# Reading a Minibinder Interface, Mutation by Mutation

A phenylalanine sits in a loop of the target, with a serine before it and a threonine after it, and hydrophobic side chains of the binder gather around it. The target is N-acetylmuramoyl-L-alanine amidase from Thermoanaerobacteraceae, an enzyme of a family that cuts bacterial cell wall. The binder is a minibinder of three helices.

Target: MLIAIDPGHGGKDPGVVVGNYKEKDINLGIALKLREILLDKNISVVMTRNKDETVDLQQRCNIANKNKTDYFISIHCNSFTVPSANGTETYAYPRSLAGRNLAQYVQNEIVEMLKTTNRGVKYESFYVLKRTVMPAILVETAFMSNPQNLDLLLQKPEVFAEAIAVGLMKLLQGTDYKQVDDIEKLQMKGIINKHYDPKSFVTWGEFASVIIKILEGTK

Starting design: MYFKDISELSPRLQAIFRRAKRRLEENLRKKGLSASEEQYERAFSHRLSLAQDDDDDFARSFLNFISE

Predicted structure:
């Protein structure tokens, strides 16, 4: 079992900056602790970087692909316009069941262990998710733009790392995550872009938009 | 910041930023909130740094992100 760990940004790209704190350093700290935990469990690791250096998106994917890693985990911090935005979200590539399963386990463990707001698993065609050839996730650990989330990122990087490791271990020991319902199937197909409460109302405008998107895809 | 100034981006990305900013400004105003230009650029810069091959996919992704 060989895991690719991708600490987001690095070198000339600091990522999100809040005061003196840079996303590239937080991402690396979490990633290095995750590597230590996985090595202690006899899981081999390939890092896209293990120090503060510039690595472009293509190089990150080439490292994972050439080493034939079994899973790819990219570690990032989020940011938003207003400081009240907070919580954890984990991305997988659209239609990737294996990516969705890893993302669900990792998302759940971070939310449970860090008590962050559960923003859910989401699906996007981010470069590192699209261009890697193995199941891949991108973890937006918490919002650096939110003071409480930033404090968690600074004070508990090892807990974020442990949560990711536990999520991966549950995937490797268990079966697939709980069955995929119809709302999640629409998310994985890219027809809707977020989770909806199945009991919530839909407007005629929303319904029409979904139907048109389906018809444009089926030709 | 993925860019120092929005004018460094392609005309298409600048248009996406302006559209998304107007939508987000309206949403914040309804909640009695406002934000600086740097705060709007920070959110856009973060999502842009994750990169997508197609600017239309990026626009869709970013507009969905700010609607949450």
């Amino acid at each position: 079992m060989l895991i690719a760990i991708d600490p987001g940004h690095g070198g000339k790209d600091p990522g999100v900056v809040v005061g003196n704190y840079k996303e590239k350093d937080i991402n690396l700290g979490i990633a290095l602790k995750l590597r230590e935990i996985l090595l202690d469990k006899n899981i081999s690791v390939v890092m896209t970087r293990n120090k503060d250096e510039t690595v472009d998106l293509q190089q990150r994917c080439n490292i994972a692909n050439k080493n034939k890693t079994d899973y790819f985990i990219s570690i990032h911090c989020n940011s938003f316009t207003v400081p009240s935005a907070n919580g954890t979200e984990t991305y997988a590539y659209p239609r990737s069941l294996a990516g969705r399963n890893l993302a669900q386990y990792v998302q759940n463990e971070i939310v449970e262990m860090l008590k962050t707001t559960n923003r859910g698993v989401k699906y996007e065609s981010f470069y590192v998710l699209k261009r890697t050839v193995m199941p891949a996730i991108l973890v937006e650990t918490a919002f650096m733009s939110n003071p409480q989330n930033l404090d968690l990122l600074l004070q508990k990087p090892e807990v974020f790392a442990e949560a990711i490791a536990v999520g991966l271990m549950k995937l490797l020991q268990g079966t697939d995550y709980k069955q995929v319902d119809d709302i999640e199937k629409l998310q994985m197909k890219g027809i809707i872009n977020k989770h909806y409460d199945p009991k919530s109302f839909v407007t005629w405008g929303e319904f029409a938009s979904v139907i048109i998107k389906i018809l444009e895809g089926t030709k | 910041m993925y860019f120092k100034d929005i004018s460094e981006l392609s005309p298409r990305l600048q248009a996406i930023f302006r559209r998304a900013k107007r939508r987000l400004e309206e949403n914040l105003r309804k909640k009695g909130l406002s934000a600086s230009e740097e705060q709007y650029e920070r959110a856009f810069s973060h999502r842009l740094s994750l990169a997508q091959d197609d600017d239309d996919d990026f626009a869709r992704s970013f507009l969905n992100f700010i609607s949450e």

No experiment backs what follows: the structures are computed, and each effect is called from how a structure prediction model rates the interface.

That phenylalanine is F80 of the target. In the starting design, the binder's L24, A43, F65 and I66 pack on it. Beside it, Q39 and Y40 meet the target's T81. Further along, R47 and D53 face charged target residues, and L50 sits against H76 and F126.

Each variant below is made from the template, meaning the best design so far. A variant replaces the template only if its predicted binding is stronger.

## Y40F

Y40, on helix 2 of the binder, packs on the target's T81. The mutation to phenylalanine keeps the ring and removes the hydroxyl. How much does that hydroxyl matter?

Result: Y40F is predicted to be deleterious, so the template stays. F40 still packs on T81, but nearby contacts go: A43 with T81, and H46 with N78 and S79. The tyrosine hydroxyl has no listed bond to the target, so its benefit is probably indirect.

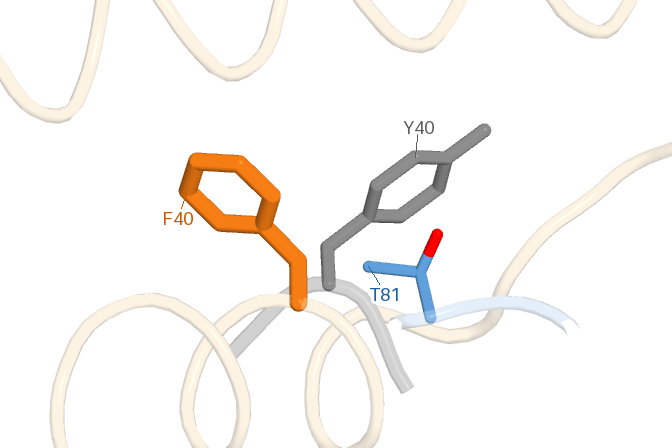
Close-up of Y40F, with the old side chain in gray, the new one in orange and the target's T81 in blue. Here and below, any dashes link polar atoms that lie close in one sampled model; the text goes by what most predictions agree on, which may be fewer bonds.

## E68D

E68 is the binder's last residue. It forms salt bridges with the target's R119 and K122, but also lies near E89, which has the same negative charge. Does a side chain one carbon shorter serve as well?

Result: The mutation is predicted to be neutral, and the template is unchanged. D68 keeps both salt bridges and the same unfavorable neighbor, probably because the charge is preserved.

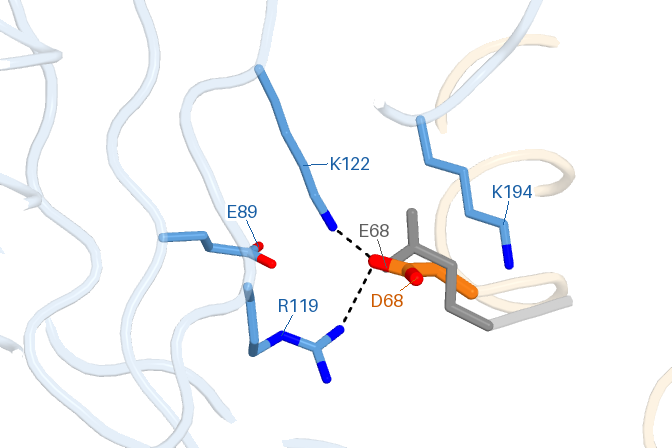
Close-up of E68D, with the target's E89, R119, K122 and K194.

## R47G

R47, on helix 2, forms a salt bridge with the target's E89, hydrogen-bonds to Y91 and packs on F126. Glycine has no side chain. What is left of the site?

Result: Predicted binding is much weaker, and the template stands. The model no longer places this part of the interface with confidence, so no new contacts can be read. Losing the positive charge opposite E89 is a likely cause.

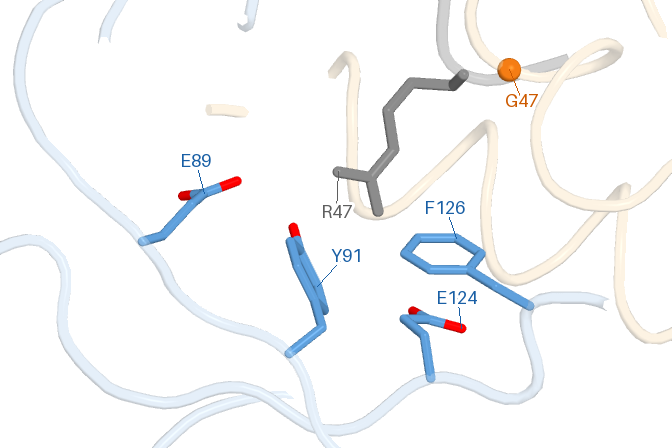
Close-up of R47G, with the target's E89, Y91, E124 and F126.

## I66V

I66, on helix 3, packs on the target's F80. Valine is also hydrophobic and branched, but one carbon smaller. Can it fill the same space?

Result: I66V is predicted to weaken binding, and isoleucine is retained. V66 only grazes F80, which suggests that the smaller side chain falls short of the ring.

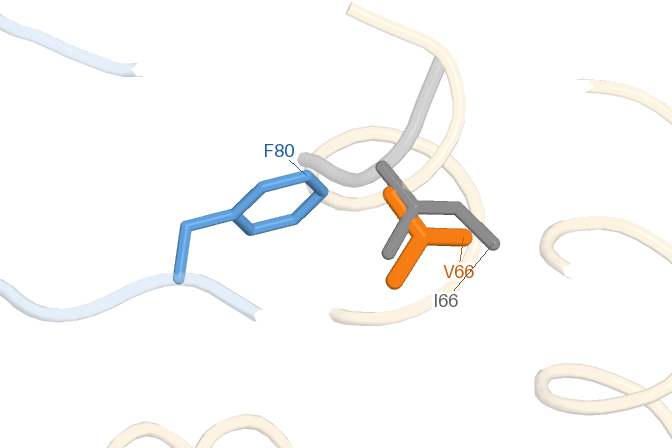
Close-up of I66V, with the target's F80.

## D53Q

D53 lies in the loop between helices 2 and 3, where it forms salt bridges with the target's K130 and R131. Glutamine is polar but uncharged. Is polarity enough here?

Result: The variant is predicted to be strongly deleterious and is not carried forward. Q53 finds no lasting contact with the target. Its neighbors suffer too: A51 loses its backbone-to-backbone hydrogen bond with Y127, and Q52 loses E124 and F126. A neutral side chain cannot replace the salt bridges, which probably help hold this loop in place.

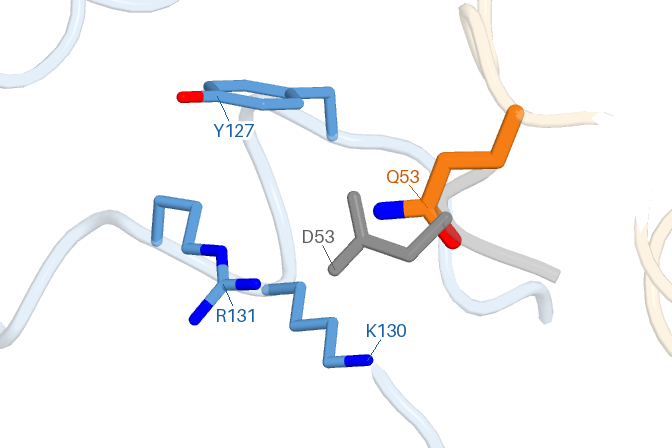
Close-up of D53Q, with the target's Y127, K130 and R131.

## D53Y/N64L

Here D53, with its salt bridges to the target's K130 and R131, becomes tyrosine. In the same variant N64, on helix 3 and without a steady target contact, becomes leucine. Could an aromatic ring do the work of the charge?

Result: Predicted binding is again far weaker, and the template does not change. Y53 makes only slight contact with S125, L64 touches nothing steadily, and the contacts of A51 and Q52 disappear as they do with D53Q. The shared loss of negative charge at 53 is a plausible cause, though N64L may contribute.

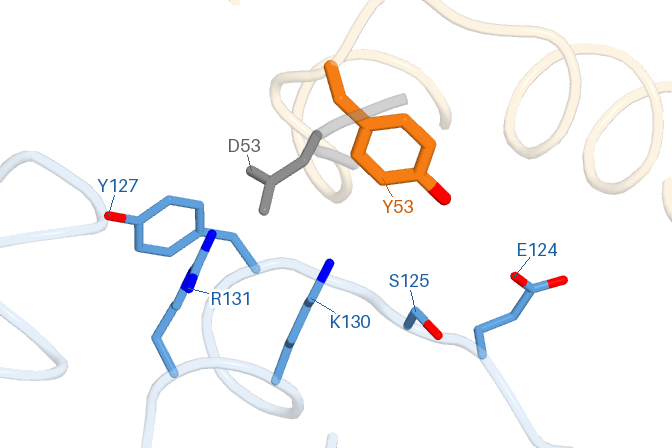
Close-up of D53Y, with the target's E124, S125, Y127, K130 and R131.

## A35L/L50R

A35, in the loop before helix 2, lies at the edge of contact with the target's T81. L50, on helix 2, packs on H76 and F126. One mutation enlarges a small residue, while the other puts a positive charge in a hydrophobic position. How does the pair fare?

Result: The pair is predicted to weaken binding greatly, and neither mutation is kept. Neither new side chain has a trustworthy position in the model. A charge against F126 is a likely problem, but the two effects cannot be separated here.

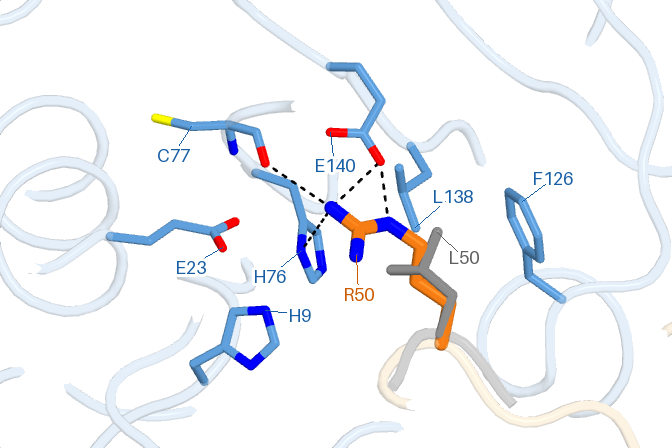
Close-up of L50R, with the target's H9, E23, H76, C77, F126, L138 and E140.

## Q52I/E68D

Q52, in the loop after helix 2, hydrogen-bonds to the target's E124 and packs on F126. Isoleucine gives up the hydrogen bond for a fully hydrophobic side chain. E68D, seen earlier on its own, comes along. Is the exchange worthwhile?

Result: This variant is predicted to be beneficial and becomes the new template, with I52 and D68. I52 still packs on F126, and D68 keeps the salt bridges of E68. Since E68D alone is neutral, the gain probably comes from Q52I, whose greasy side chain suits an aromatic neighbor.

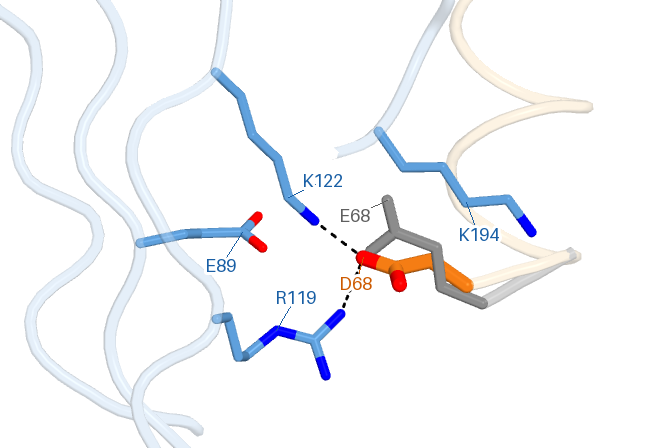
Close-up of E68D, with the target's E89, R119, K122 and K194.

## I66W

I66 packs on the target's F80, and valine has already been tried there. Tryptophan goes the other way, with a large aromatic side chain. Does more surface help?

Result: I66W is predicted to be severely deleterious, and I66 stays. W66 does pack on F80, and A35 gains contact with T81 while A43 loses it. Contacts alone do not explain so large a drop; the bulk of tryptophan may disturb the surrounding packing.

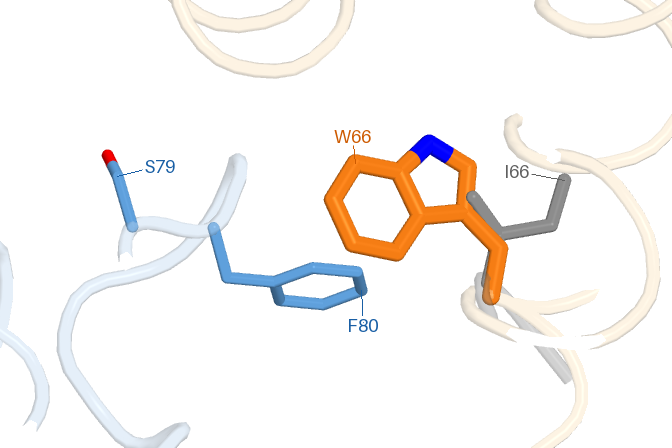
Close-up of I66W, with the target's S79 and F80.

## Q39S

Q39, on helix 2, packs on the target's T81, and its side chain hydrogen-bonds to the backbone of T81. Serine is also polar, but much shorter. Can it do both jobs?

Result: Predicted binding falls sharply, so the template keeps Q39. S39 still packs on T81 but loses the hydrogen bond, probably because it is too short. A35 gains contact with T81, while A43 loses it and H46 comes away from V16 and N78.

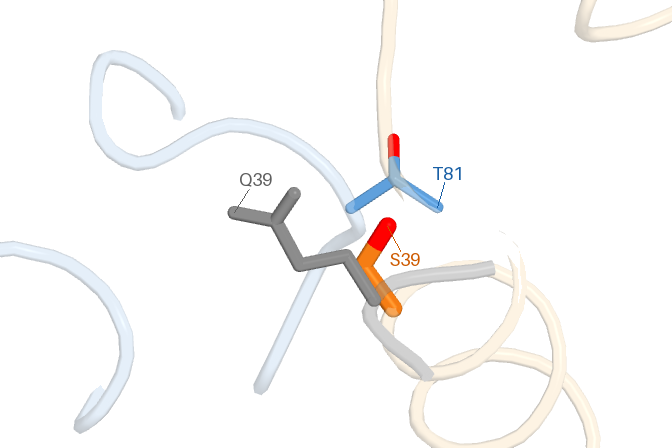
Close-up of Q39S, with the target's T81.

## I66V, revisited

The same mutation is now made with I52 and D68 in place. I66 still packs on the target's F80. Does the changed background alter the verdict?

Result: It does not; the variant is predicted to be deleterious, and the template holds. V66 has no steady contact with the target, again consistent with a side chain that is too small.

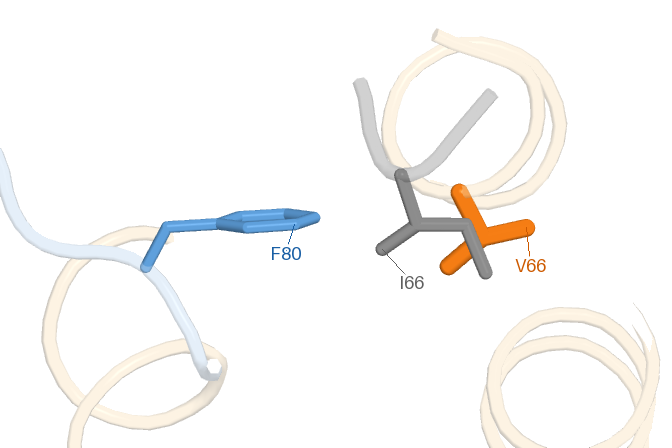
Close-up of I66V, with the target's F80.

## A43L

A43, on helix 2, packs on the target's F80 and T81. Leucine is larger and more hydrophobic. Is there room for it?

Result: A43L is predicted to strengthen binding, and the template now carries L43. The new side chain packs on the same two residues, L33 reaches V82 and A35 packs on T81. There are costs: H46 loses its contacts with N78 and E140, and D57 comes near the like-charged E124. The added hydrophobic surface probably outweighs them.

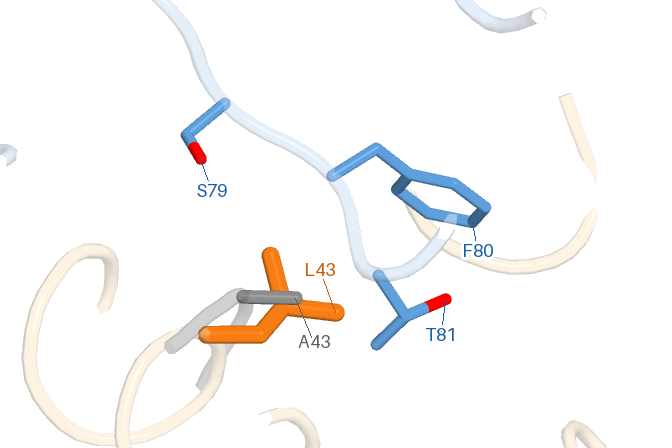
Close-up of A43L, with the target's S79, F80 and T81.

## L24V

L24, on helix 1, packs on the target's F80 and T81. Valine is hydrophobic but shorter. Is the full length of leucine needed?

Result: The mutation is predicted to be highly deleterious, and L24 remains. The model gives no reliable placement for V24, so its contacts cannot be described. Lost reach toward F80 is a reasonable guess.

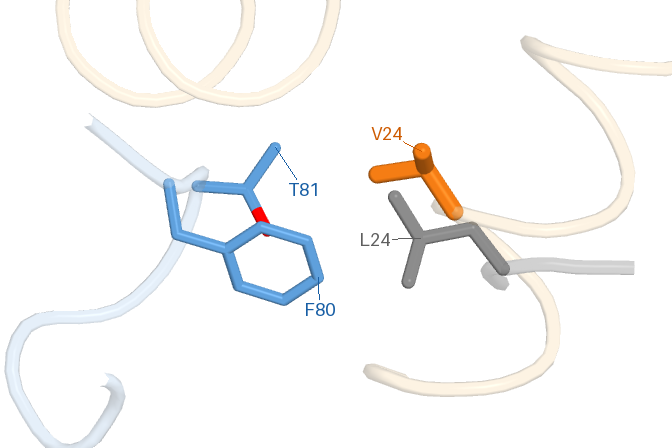
Close-up of L24V, with the variant laid onto the earlier design's pose and the target's F80 and T81 shown.

## R23V

R23, next to L24 on helix 1, has no steady contact with the target. Valine removes its positive charge. Can a residue away from the interface matter?

Result: R23V is predicted to be beneficial and joins the template. V23 does not touch the target either, so the contacts offer no explanation; the effect may arise within the binder itself.

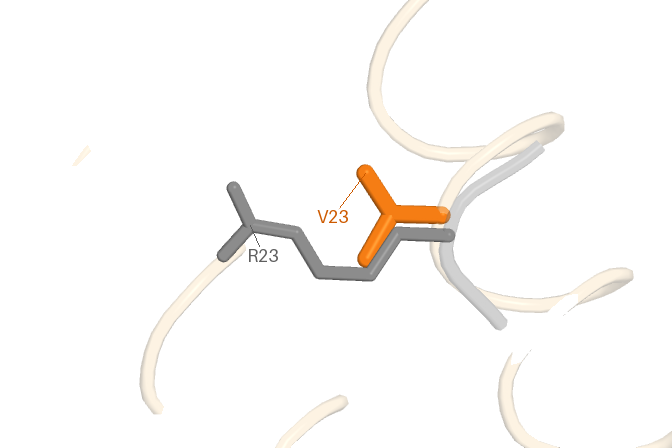
Close-up of R23V, where no target residue is close enough to be drawn.

## D68E

D68 forms salt bridges with the target's R119 and K122 and lies near E89. This mutation restores the original glutamate. Does the longer side chain matter now?

Result: Predicted binding is essentially unchanged, and D68 stays. E68 has the same contacts, which fits the earlier comparison: the two acids appear interchangeable.

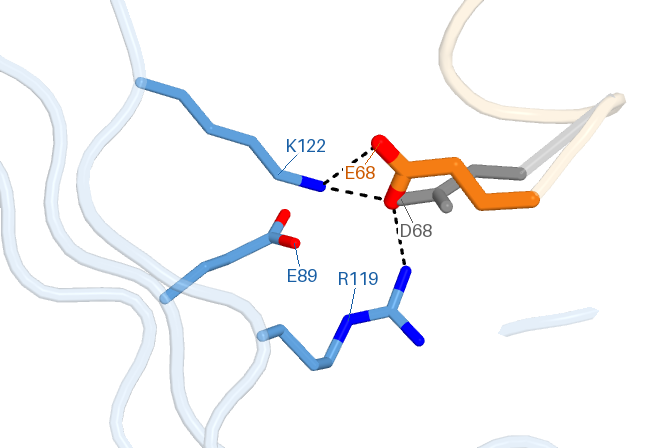
Close-up of D68E, with the target's E89, R119 and K122.

## N64D/D68N

In the current template N64, on helix 3, hydrogen-bonds to the target's N193, and D68 has its salt bridges with R119 and K122. The variant adds a negative charge at 64 and removes one at 68. What does the swap do?

Result: The pair is predicted to be neutral, so the template is kept. D64 lies near the like-charged E124, N68 has no steady contact, and Y40 gains packing on T81. These losses appear to cost little, or opposing effects may cancel; the pair cannot say which.

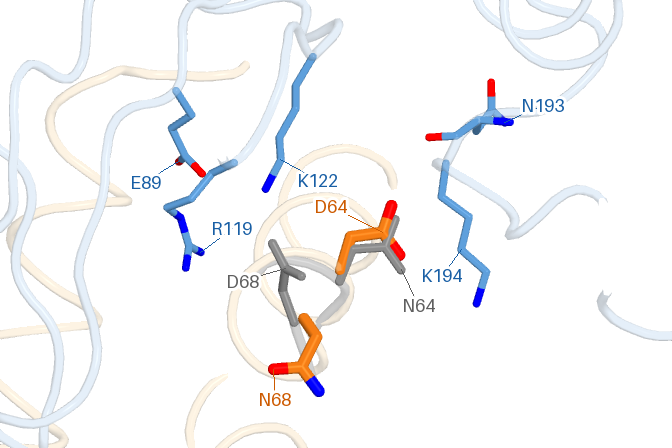
Close-up of D68N and N64D, with the target's E89, R119, K122, N193 and K194.

## A35S

A35 now packs on the target's T81. Serine is nearly the same size but carries a hydroxyl. Is so small a change tolerated?

Result: It is predicted to be strongly deleterious, and alanine stays. S35 still packs on T81, so the contacts do not account for the drop. The added polarity may be unwelcome.

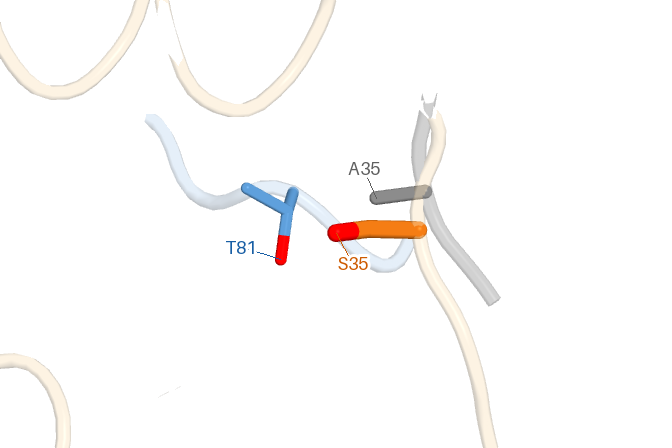
Close-up of A35S, with the target's T81.

## L43I/A51M

L43 packs on the target's F80 and T81. A51, in the loop after helix 2, packs on Y127 and shares a backbone-to-backbone hydrogen bond with it. One mutation changes the shape of a hydrophobic side chain, and the other lengthens one. Do the contacts survive?

Result: Predicted binding is far weaker, and neither mutation is adopted. Yet I43 keeps F80 and T81, while M51 keeps Y127 and adds L57. Y40 gains T81 and R47 gains F126, but F65 loses F143. The contacts do not clearly explain the size of the drop, nor which mutation causes it.

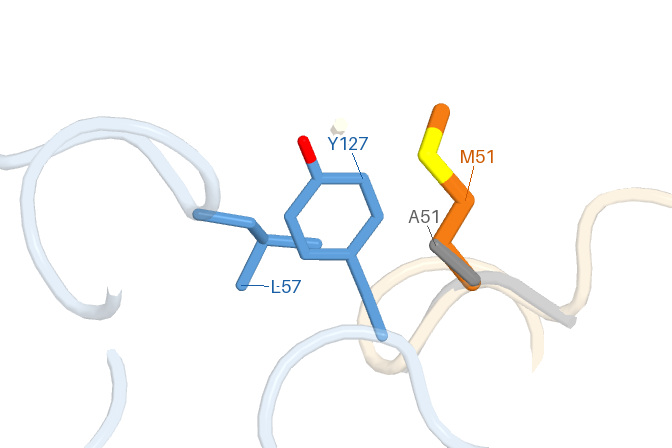
Close-up of A51M, with the target's L57 and Y127.

## The best design

The best design overall is the template reached with R23V. It combines Q52I, E68D, A43L and R23V, and its predicted binding is far stronger than that of the starting design.

Final design: MYFKDISELSPRLQAIFRRAKRVLEENLRKKGLSASEEQYERLFSHRLSLAIDDDDDFARSFLNFISD

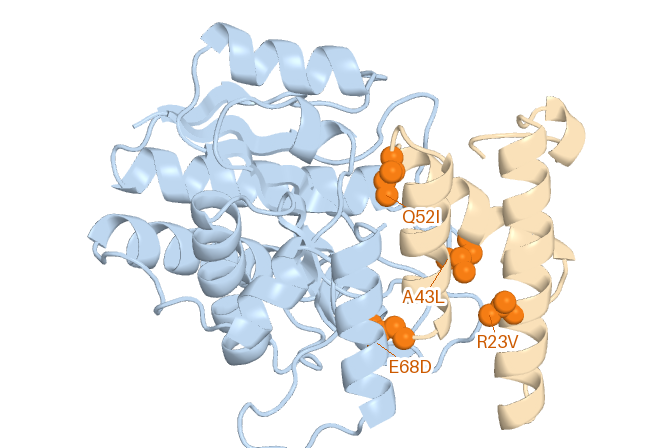
The whole final complex, with the target in pale blue, the binder in pale orange and the side chains that differ from the start as orange spheres.

## What this target wants from a binder

The predictions favor a close-fitting hydrophobic cluster around the target's F80 and T81. Leucine suits positions 24 and 43, and isoleucine suits 66, where valine is too small and tryptophan also fails. A35 is best left alone: serine is predicted to be harmful, and leucine fails alongside L50R. Around T81, Q39 and Y40 are also worth keeping, even though the final model shows Q39 only packing there.

Near the target's F126, a hydrophobic residue at 52 is favored, and a charge at 50 is best avoided, though L50R was tested only with A35L.

Charge matters at two positions. An acid at 53 pairs with the target's K130 and R131, and neither neutral replacement is tolerated. R47 faces E89 and Y91, and losing its side chain is costly. Position 68 is more forgiving: aspartate and glutamate perform alike, and even asparagine is tolerated when paired with N64D.

Finally, contacts are an incomplete guide. R23V helps without touching the target, while I66W and A35S keep their main contact and still fail.